# Side chains at the interface of a minibinder and a winged helix regulator

The target, a winged helix-turn-helix transcriptional regulator from a Euryarchaeota archaeon: MPEGLELESRRRIYDFLTANPGVHLRKIGQVLGMSTGMLSYHLGYLERNGVLKSEEDGHRKRYFIARAFVEAQRRILAVLRQDVPRKIVLELLFFGERTFGELQTSVGVSKSTLSYHLQKLMHREVLLRGRRERESVFSIKDLEEVRKLLLANRSSFQDDAVDRFADLWTKIRT

The starting design, a 73-residue minibinder: MTTEELFKQINEDDEEHNAQLNQKIVDKMVKEGIITDEEALEYFDKNPGAGSLEMLKYLEKQYKKWLKREGKQ

Backbone model:
């Protein structure tokens, strides 16, 4: 058992986050019946001691077991290091959502190759499939997380398209 | 940012903001030896329903008591 889990309240938080990664403080408190003062203290204690990690999501934090946080980020980065998945993700970061045909045109692979990678990306919960009228459209499940990881690791991809996206994003934001 | 400057950021209408502010202030106060885990747990034994704002006010009182004990009146 990780250090700092001797206290029942801390153990309950740990067990909850093991089963429910990436939830906000409000949800944790609602399920566990803890006040925000008590919960914020215990979350801070556990993060200080390396049991939990958090990610800022706008004005709120999402909480993870420390190992699960690293594993989730590593999974997304592994996808982004592959050429075809990276091109798909870049297109979706830029346009938000795209049809199969639009992705095929921009990525430049066969229908079977594109279908394979889209299914793999959806299975790994990187992409979502939706519908626009009678067409399937694809989008990124956690747009902000993928964008942050791509930008933070841009040099490791050795890809001019990543650099162009990063430069464009910075220009819009500055 | 100083502990005093952090206390000025209290926003009575934003519980999530106050919860995050709690974590920052506790981190600094524990590092500086102003409050211990045992003291915080004792507070919650007596105040199990305390929200983030109530906790922040408690921390501010502890900070002020610490300043007086250290002769910083």
């Amino acid at each position: 058992m990780p250090e700092g889990l001797e206290l029942e309240s801390r153990r309950r938080i740990y067990d909850f986050l093991t089963a429910n990664p990436g939830v906000h403080l409000r949800k944790i408190g609602q399920v566990l019946g803890m006040s925000t003062g008590m919960l914020s203290y215990h979350l801070g204690y556990l993060e200080r001691n390396g049991v939990l990690k958090s990610e800022e999501d706008g004005h709120r934090k999402r909480y993870f077991i420390a190992r699960a946080f690293v594993e989730a980020q590593r999974r997304i980065l592994a996808v982004l290091r592959q050429d075809v998945p990276r091109k798909i993700v870049l297109e979706l970061l830029f346009f938000g959502e795209r049809t199969f045909g639009e992705l095929q045109t921009s990525v430049g692979v066969s229908k079977s190759t594109l279908s394979y990678h889209l299914q793999k990306l959806m299975h790994r919960e990187v992409l979502l499939r939706g519908r626009r009228e009678r067409e399937s459209v694809f989008s990124i499940k956690d747009l902000e997380e993928v964008r942050k990881l791509l930008l933070a690791n841009r040099s490791s991809f050795q890809d001019d398209a990543v650099d162009r996206f990063a430069d464009l994003w910075t220009k819009i934001r500055t | 940012m100083t502990t005093e400057e952090l206390f000025k950021q209290i926003n009575e209408d934003d519980e999530e903001h106050n919860a995050q502010l709690n974590q920052k202030i506790v981190d600094k106060m524990v590092k500086e030896g102003i409050i211990t885990d045992e003291e915080a747990l004792e507070y919650f034994d007596k105040n199990p329903g305390a929200g983030s704002l109530e906790m922040l006010k408690y921390l501010e009182k502890q900070y002020k008591k610490w300043l007086k004990r250290e002769g910083k009146q």

The site centered on a target helix running through Thr36, Gly37, Met38, Ser40, Tyr41 and on to Arg48, with Ser35 in the loop just before it. The target's Leu25, Arg26 and the stretch from His59 to Tyr63 lay alongside. The binder faced this surface with helices 2 and 3, the following loop and the start of helix 4.

All structures and binding effects here are model predictions, not experimental findings. Each round compared one mutation with the reference, meaning the best design so far, initially the starting sequence.

## Helices 2 and 3 against the target

In round 1, F44A was predicted to reduce affinity sharply compared with the reference. The binder's Phe44, on helix 3, had rested against the target's Gly37, Met38 and Tyr41, and the alanine variant could not be placed on the target with confidence. Glycine leaves an open patch on a helix that a flat ring can cover, and a methyl group was probably too small to do so.

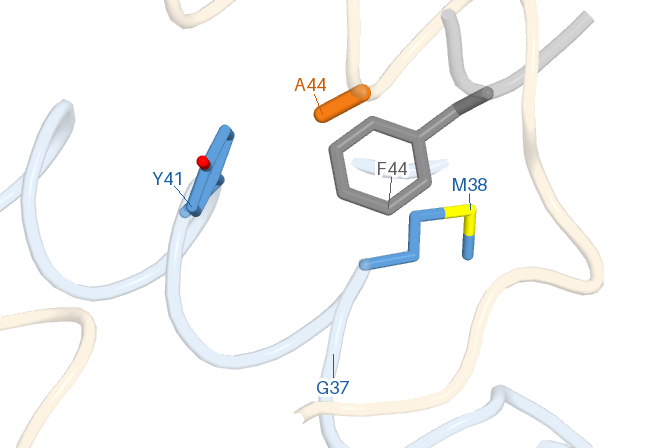
F44A beside the target's Gly37, Met38 and Tyr41, with the old side chain in gray, the new one in orange and target residues in blue. The close-ups each come from a single predicted structure, whose polar contacts are dashed; the discussion ignores those that don't recur across predictions.

Round 2 set the E16W variant against the reference, and the two were predicted to bind about equally well. On binder helix 2, Glu16 had leaned on the target's Arg60, whereas tryptophan lay against the target's Leu25 and Arg26. The binder's Gln23 also lost its hydrogen bond to the target's Lys61. Gains and losses may have cancelled, and Glu16 stayed.

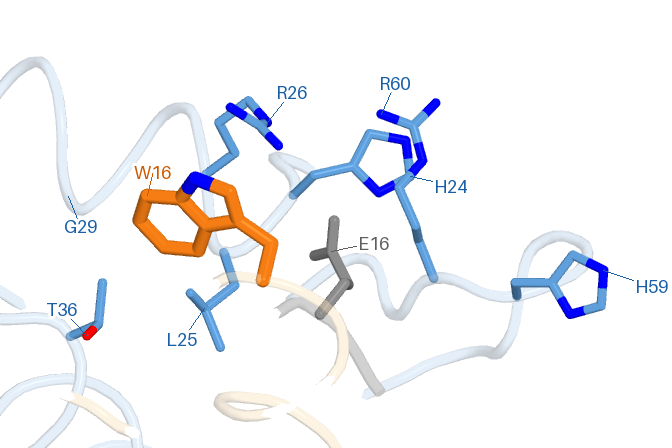
E16W with nearby target residues, including Leu25, Arg26 and Arg60.

The round 3 mutant was Q23V, and its predicted binding was greatly diminished. Gln23, also on binder helix 2, had fitted against the target's Ser40 and Gly44 while hydrogen bonding to Lys61 and Tyr63. No reliable complex emerged with valine, which is short, branched and nonpolar. The position seemed to need glutamine's reach, its amide or both.

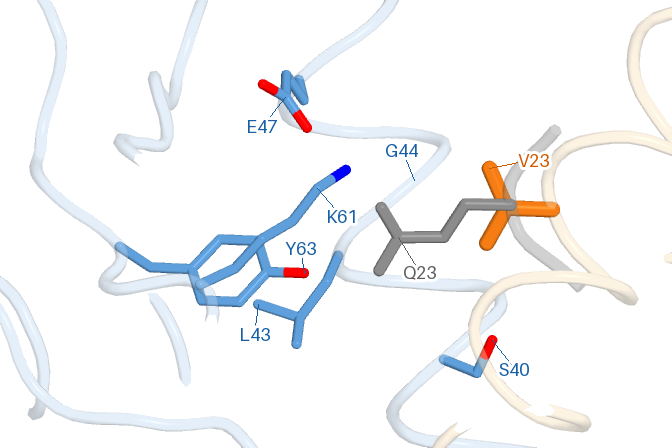
Q23V among target residues including Ser40, Gly44, Lys61 and Tyr63.

Carrying F44Y in round 4, the binder was expected to attach far less firmly. Tyrosine kept the ring that had covered the target's Gly37, Met38 and Tyr41, yet the variant's placement was uncertain. The added hydroxyl may have been crowded, or buried without a partner. Together with F44A, this suggested that both size and a nonpolar ring edge mattered.

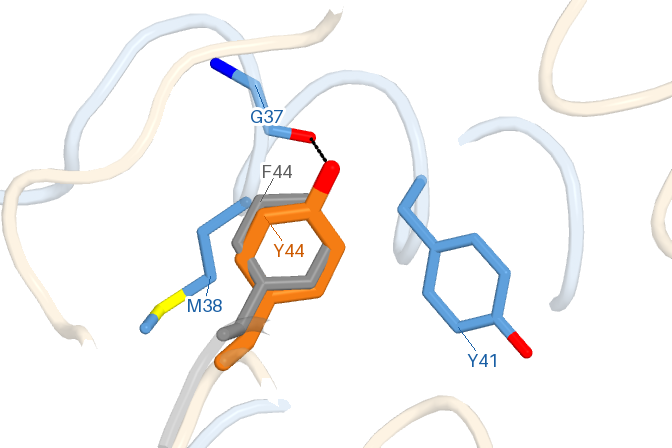
F44Y next to the target's Gly37, Met38 and Tyr41.

## Around the target's Ser35 and Thr36

P48E, placed in the reference in round 5, shifted predicted binding unfavorably. Pro48 sat in the binder's loop, where its backbone hydrogen bonded to the target's Ser35. Glutamate could in principle make the same bond, and the variant gave no trustworthy structure, so the contacts did not explain the drop. Perhaps proline's rigidity had held the loop in shape.

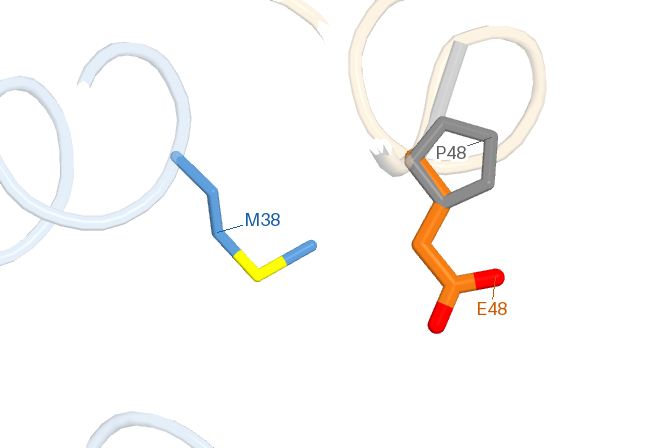
P48E shown with the target's Met38.

In round 6, the modelled interaction between the target and the G51V variant suffered. Gly51, in the same binder loop, had only grazed the target's Thr36 and Gly37, and the valine variant had no dependable bound position. Glycine fits tight spaces and allows backbone angles that strain valine, and either property could have mattered.

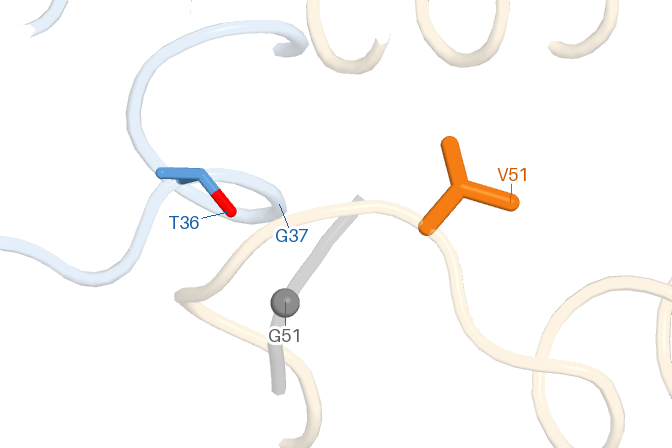
G51V laid onto the earlier design's pose, beside the target's Thr36 and Gly37.

Round 7's mutation, E15A, was predicted to lower affinity relative to the reference. From binder helix 2, Glu15 had both touched the target's Thr36 and hydrogen bonded to it. How the variant would sit was unclear, but alanine has no carboxylate to accept a bond from threonine's hydroxyl, and that loss was a likely cause.

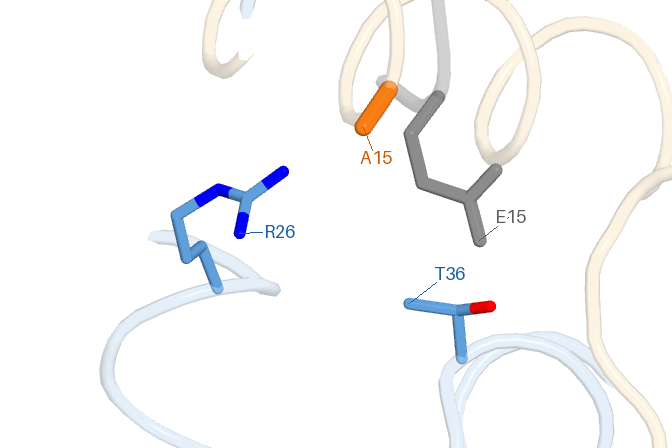
E15A with the target's Arg26 and Thr36.

Round 8 compared the G49Q variant with the reference, and computed binding came out about the same. In the binder's loop, Gly49 had made only glancing contact with the target's Ser35, and glutamine did likewise. This position apparently had room for a side chain but little to offer one. The mutation was not kept.

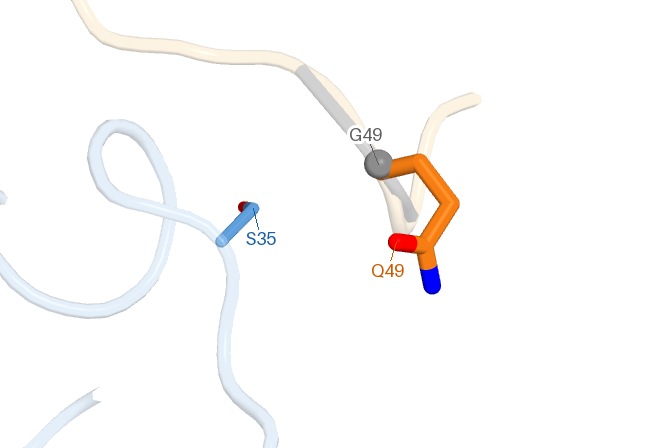
G49Q near the target's Ser35.

## Around the target's Tyr41

With A40Y in round 9, the binder was expected to hold the target much less firmly. Ala40, on binder helix 3, had sat directly against the target's Tyr41, and the variant yielded no convincing complex. Where a methyl group already reached the target, a whole aromatic ring probably could not fit without pushing the helices apart.

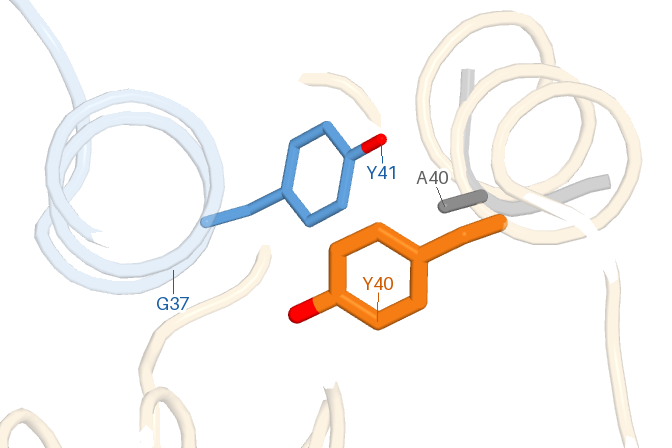
A40Y facing the target's Gly37 and Tyr41.

Introduced into the reference in round 10, M55F shifted predicted binding strongly for the better. On binder helix 4, Met55 had only brushed the target's Gly37 and Tyr41, whereas phenylalanine settled against Tyr41. A rigid ring offers a broader face than flexible methionine, and it plausibly filled spare room beside the tyrosine. The M55F variant became the reference.

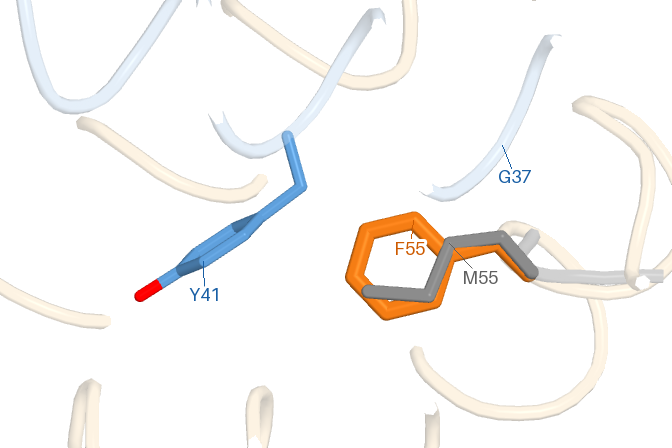
M55F beside the target's Gly37 and Tyr41.

Round 11 added L41K, and the predicted interaction with the target suffered badly. In the new reference, Leu41 on binder helix 3 lay against the target's Tyr41. The lysine variant could not be positioned reliably. It traded a compact nonpolar side chain for a long, charged one, which likely suited this packing poorly.

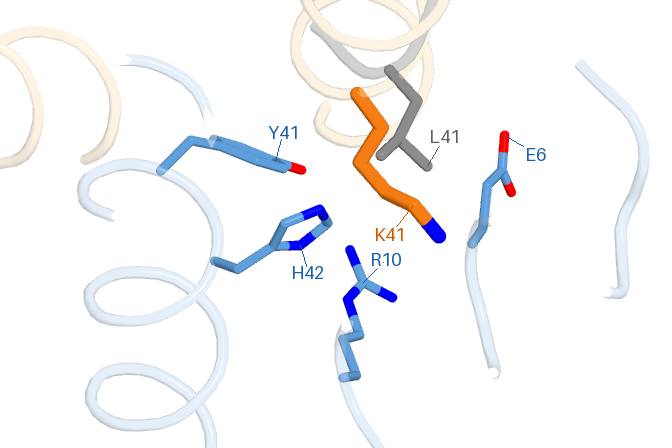
L41K laid onto the earlier design's pose, with the target's Glu6, Arg10, Tyr41 and His42.

## Along the target helix from Thr36 to Tyr41

In round 12, N22Q was predicted to enhance affinity over the reference. Asn22, on binder helix 2, had hydrogen bonded to the target's Ser40. Glutamine, one carbon longer, bonded to the backbone of the target's Gly37 instead, while Ser40 gained hydrogen bonds with the binder's Gln23 and the backbone of its Ala19.

The binder's Phe55 no longer lay against the target's Tyr41 in this model, but the rearranged polar contacts may have more than compensated. N22Q was carried forward alongside M55F.

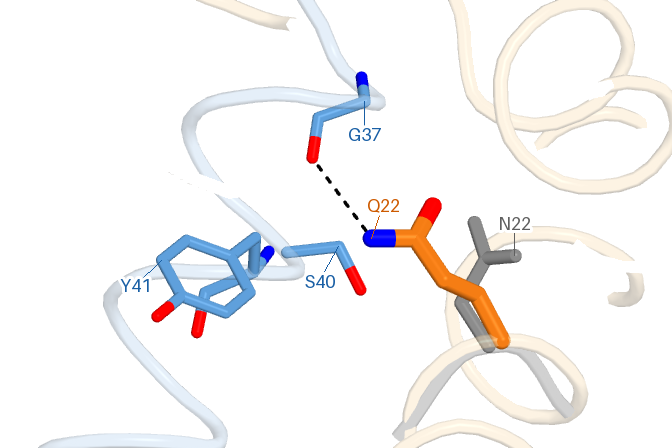
N22Q with the target's Gly37, Ser40 and Tyr41.

The mutant in round 13 was L41D, and its computed binding fell steeply. Aspartate replaced the binder leucine that had rested on the target's Tyr41, leaving the bound arrangement in doubt. Since both a positive and a negative residue had fared badly here, the likelier problem was the loss of nonpolar packing rather than the sign of the charge.

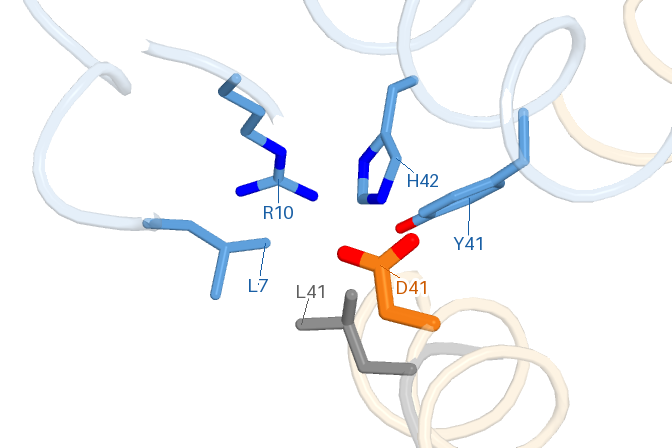
L41D laid onto the earlier design's pose, with the target's Leu7, Arg10, Tyr41 and His42.

Bearing Q22T in round 14, the binder was expected to attach less firmly. Threonine touched the target's Ser40 but did not reproduce glutamine's bond to the Gly37 backbone. The bonds to Ser40 that the binder's Ala19 and Gln23 had gained also disappeared, although its Ser52 picked up one to the backbone of the target's Thr36. Like asparagine, threonine seemed too short to support the arrangement seen with Gln22, which stayed.

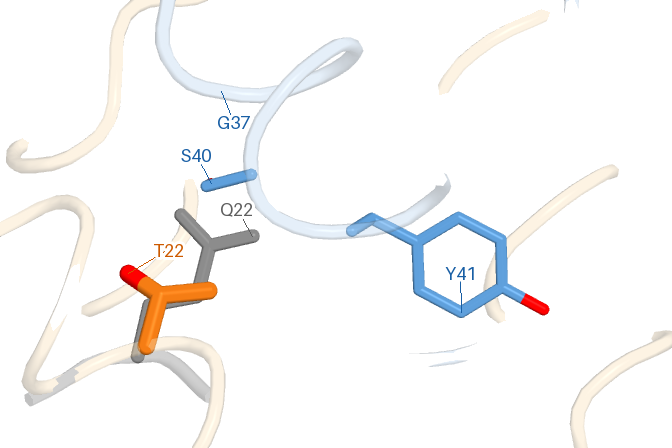
Q22T beside the target's Gly37, Ser40 and Tyr41.

S52D, placed in the reference in round 15, moved predicted binding in an unfavorable direction. Ser52, on binder helix 4, had hydrogen bonded through its backbone to the target's Thr36. Aspartate instead pressed against Thr36 and bonded to the target's Ser40, and the binder's Gln20 came to rest on the target's Lys61.

However, the binder's Glu15 lost both its hydrogen bond and its packing with Thr36, and Ala19 lost its backbone bond to Ser40. The new carboxylate may have displaced Glu15, whose value round 7 had already suggested. Ser52 was retained.

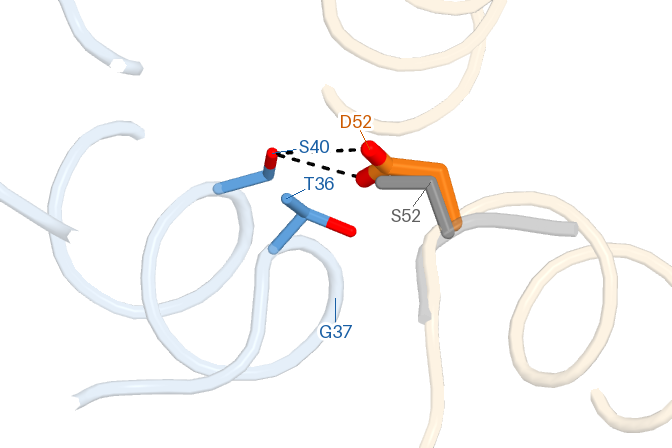
S52D with the target's Thr36, Gly37 and Ser40.

## The whole interface

The best design of the series carried M55F and N22Q, and it was predicted to bind far better than the start.

Its sequence: MTTEELFKQINEDDEEHNAQLQQKIVDKMVKEGIITDEEALEYFDKNPGAGSLEFLKYLEKQYKKWLKREGKQ

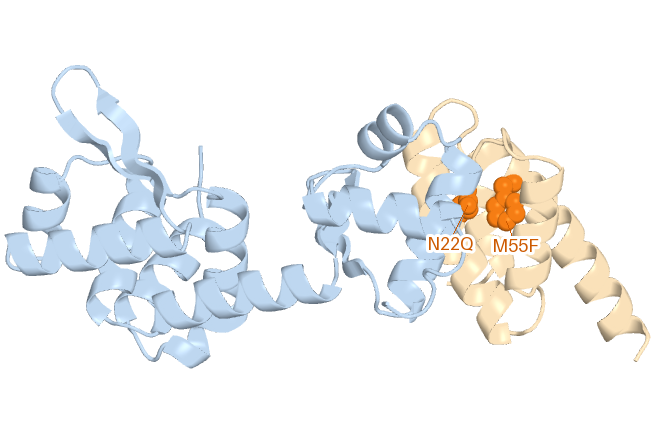
The final complex, with the target in pale blue, the binder in pale orange and the side chains changed by N22Q and M55F as orange spheres.

Around the target's Gly37, Met38 and Tyr41, the predictions favored nonpolar binder side chains of well-matched size: phenylalanine at 44, leucine at 41 and a small alanine at 40. They also favored phenylalanine at 55, although the final contacts did not explain its advantage.

Elsewhere they favored polar side chains with enough reach. The binder's Gln22 met the target's Gly37 backbone, its Gln23 met Ser40, Lys61 and Tyr63, and its Glu15 met Thr36. The binder's Asp27 and Asp37 formed salt bridges with the target's Arg48, though no round tested them. In the binder's loop, Pro48 and Gly51 were preferred to the replacements tried, while glutamine at 49, like tryptophan at 16 on helix 2, made little difference.

The binder changes that the predictions argued against were charge at 41, bulk at 40 or 51, a missing or hydroxylated ring at 44, shorter side chains at 15, 22 or 23, and acidic residues at 48 or 52.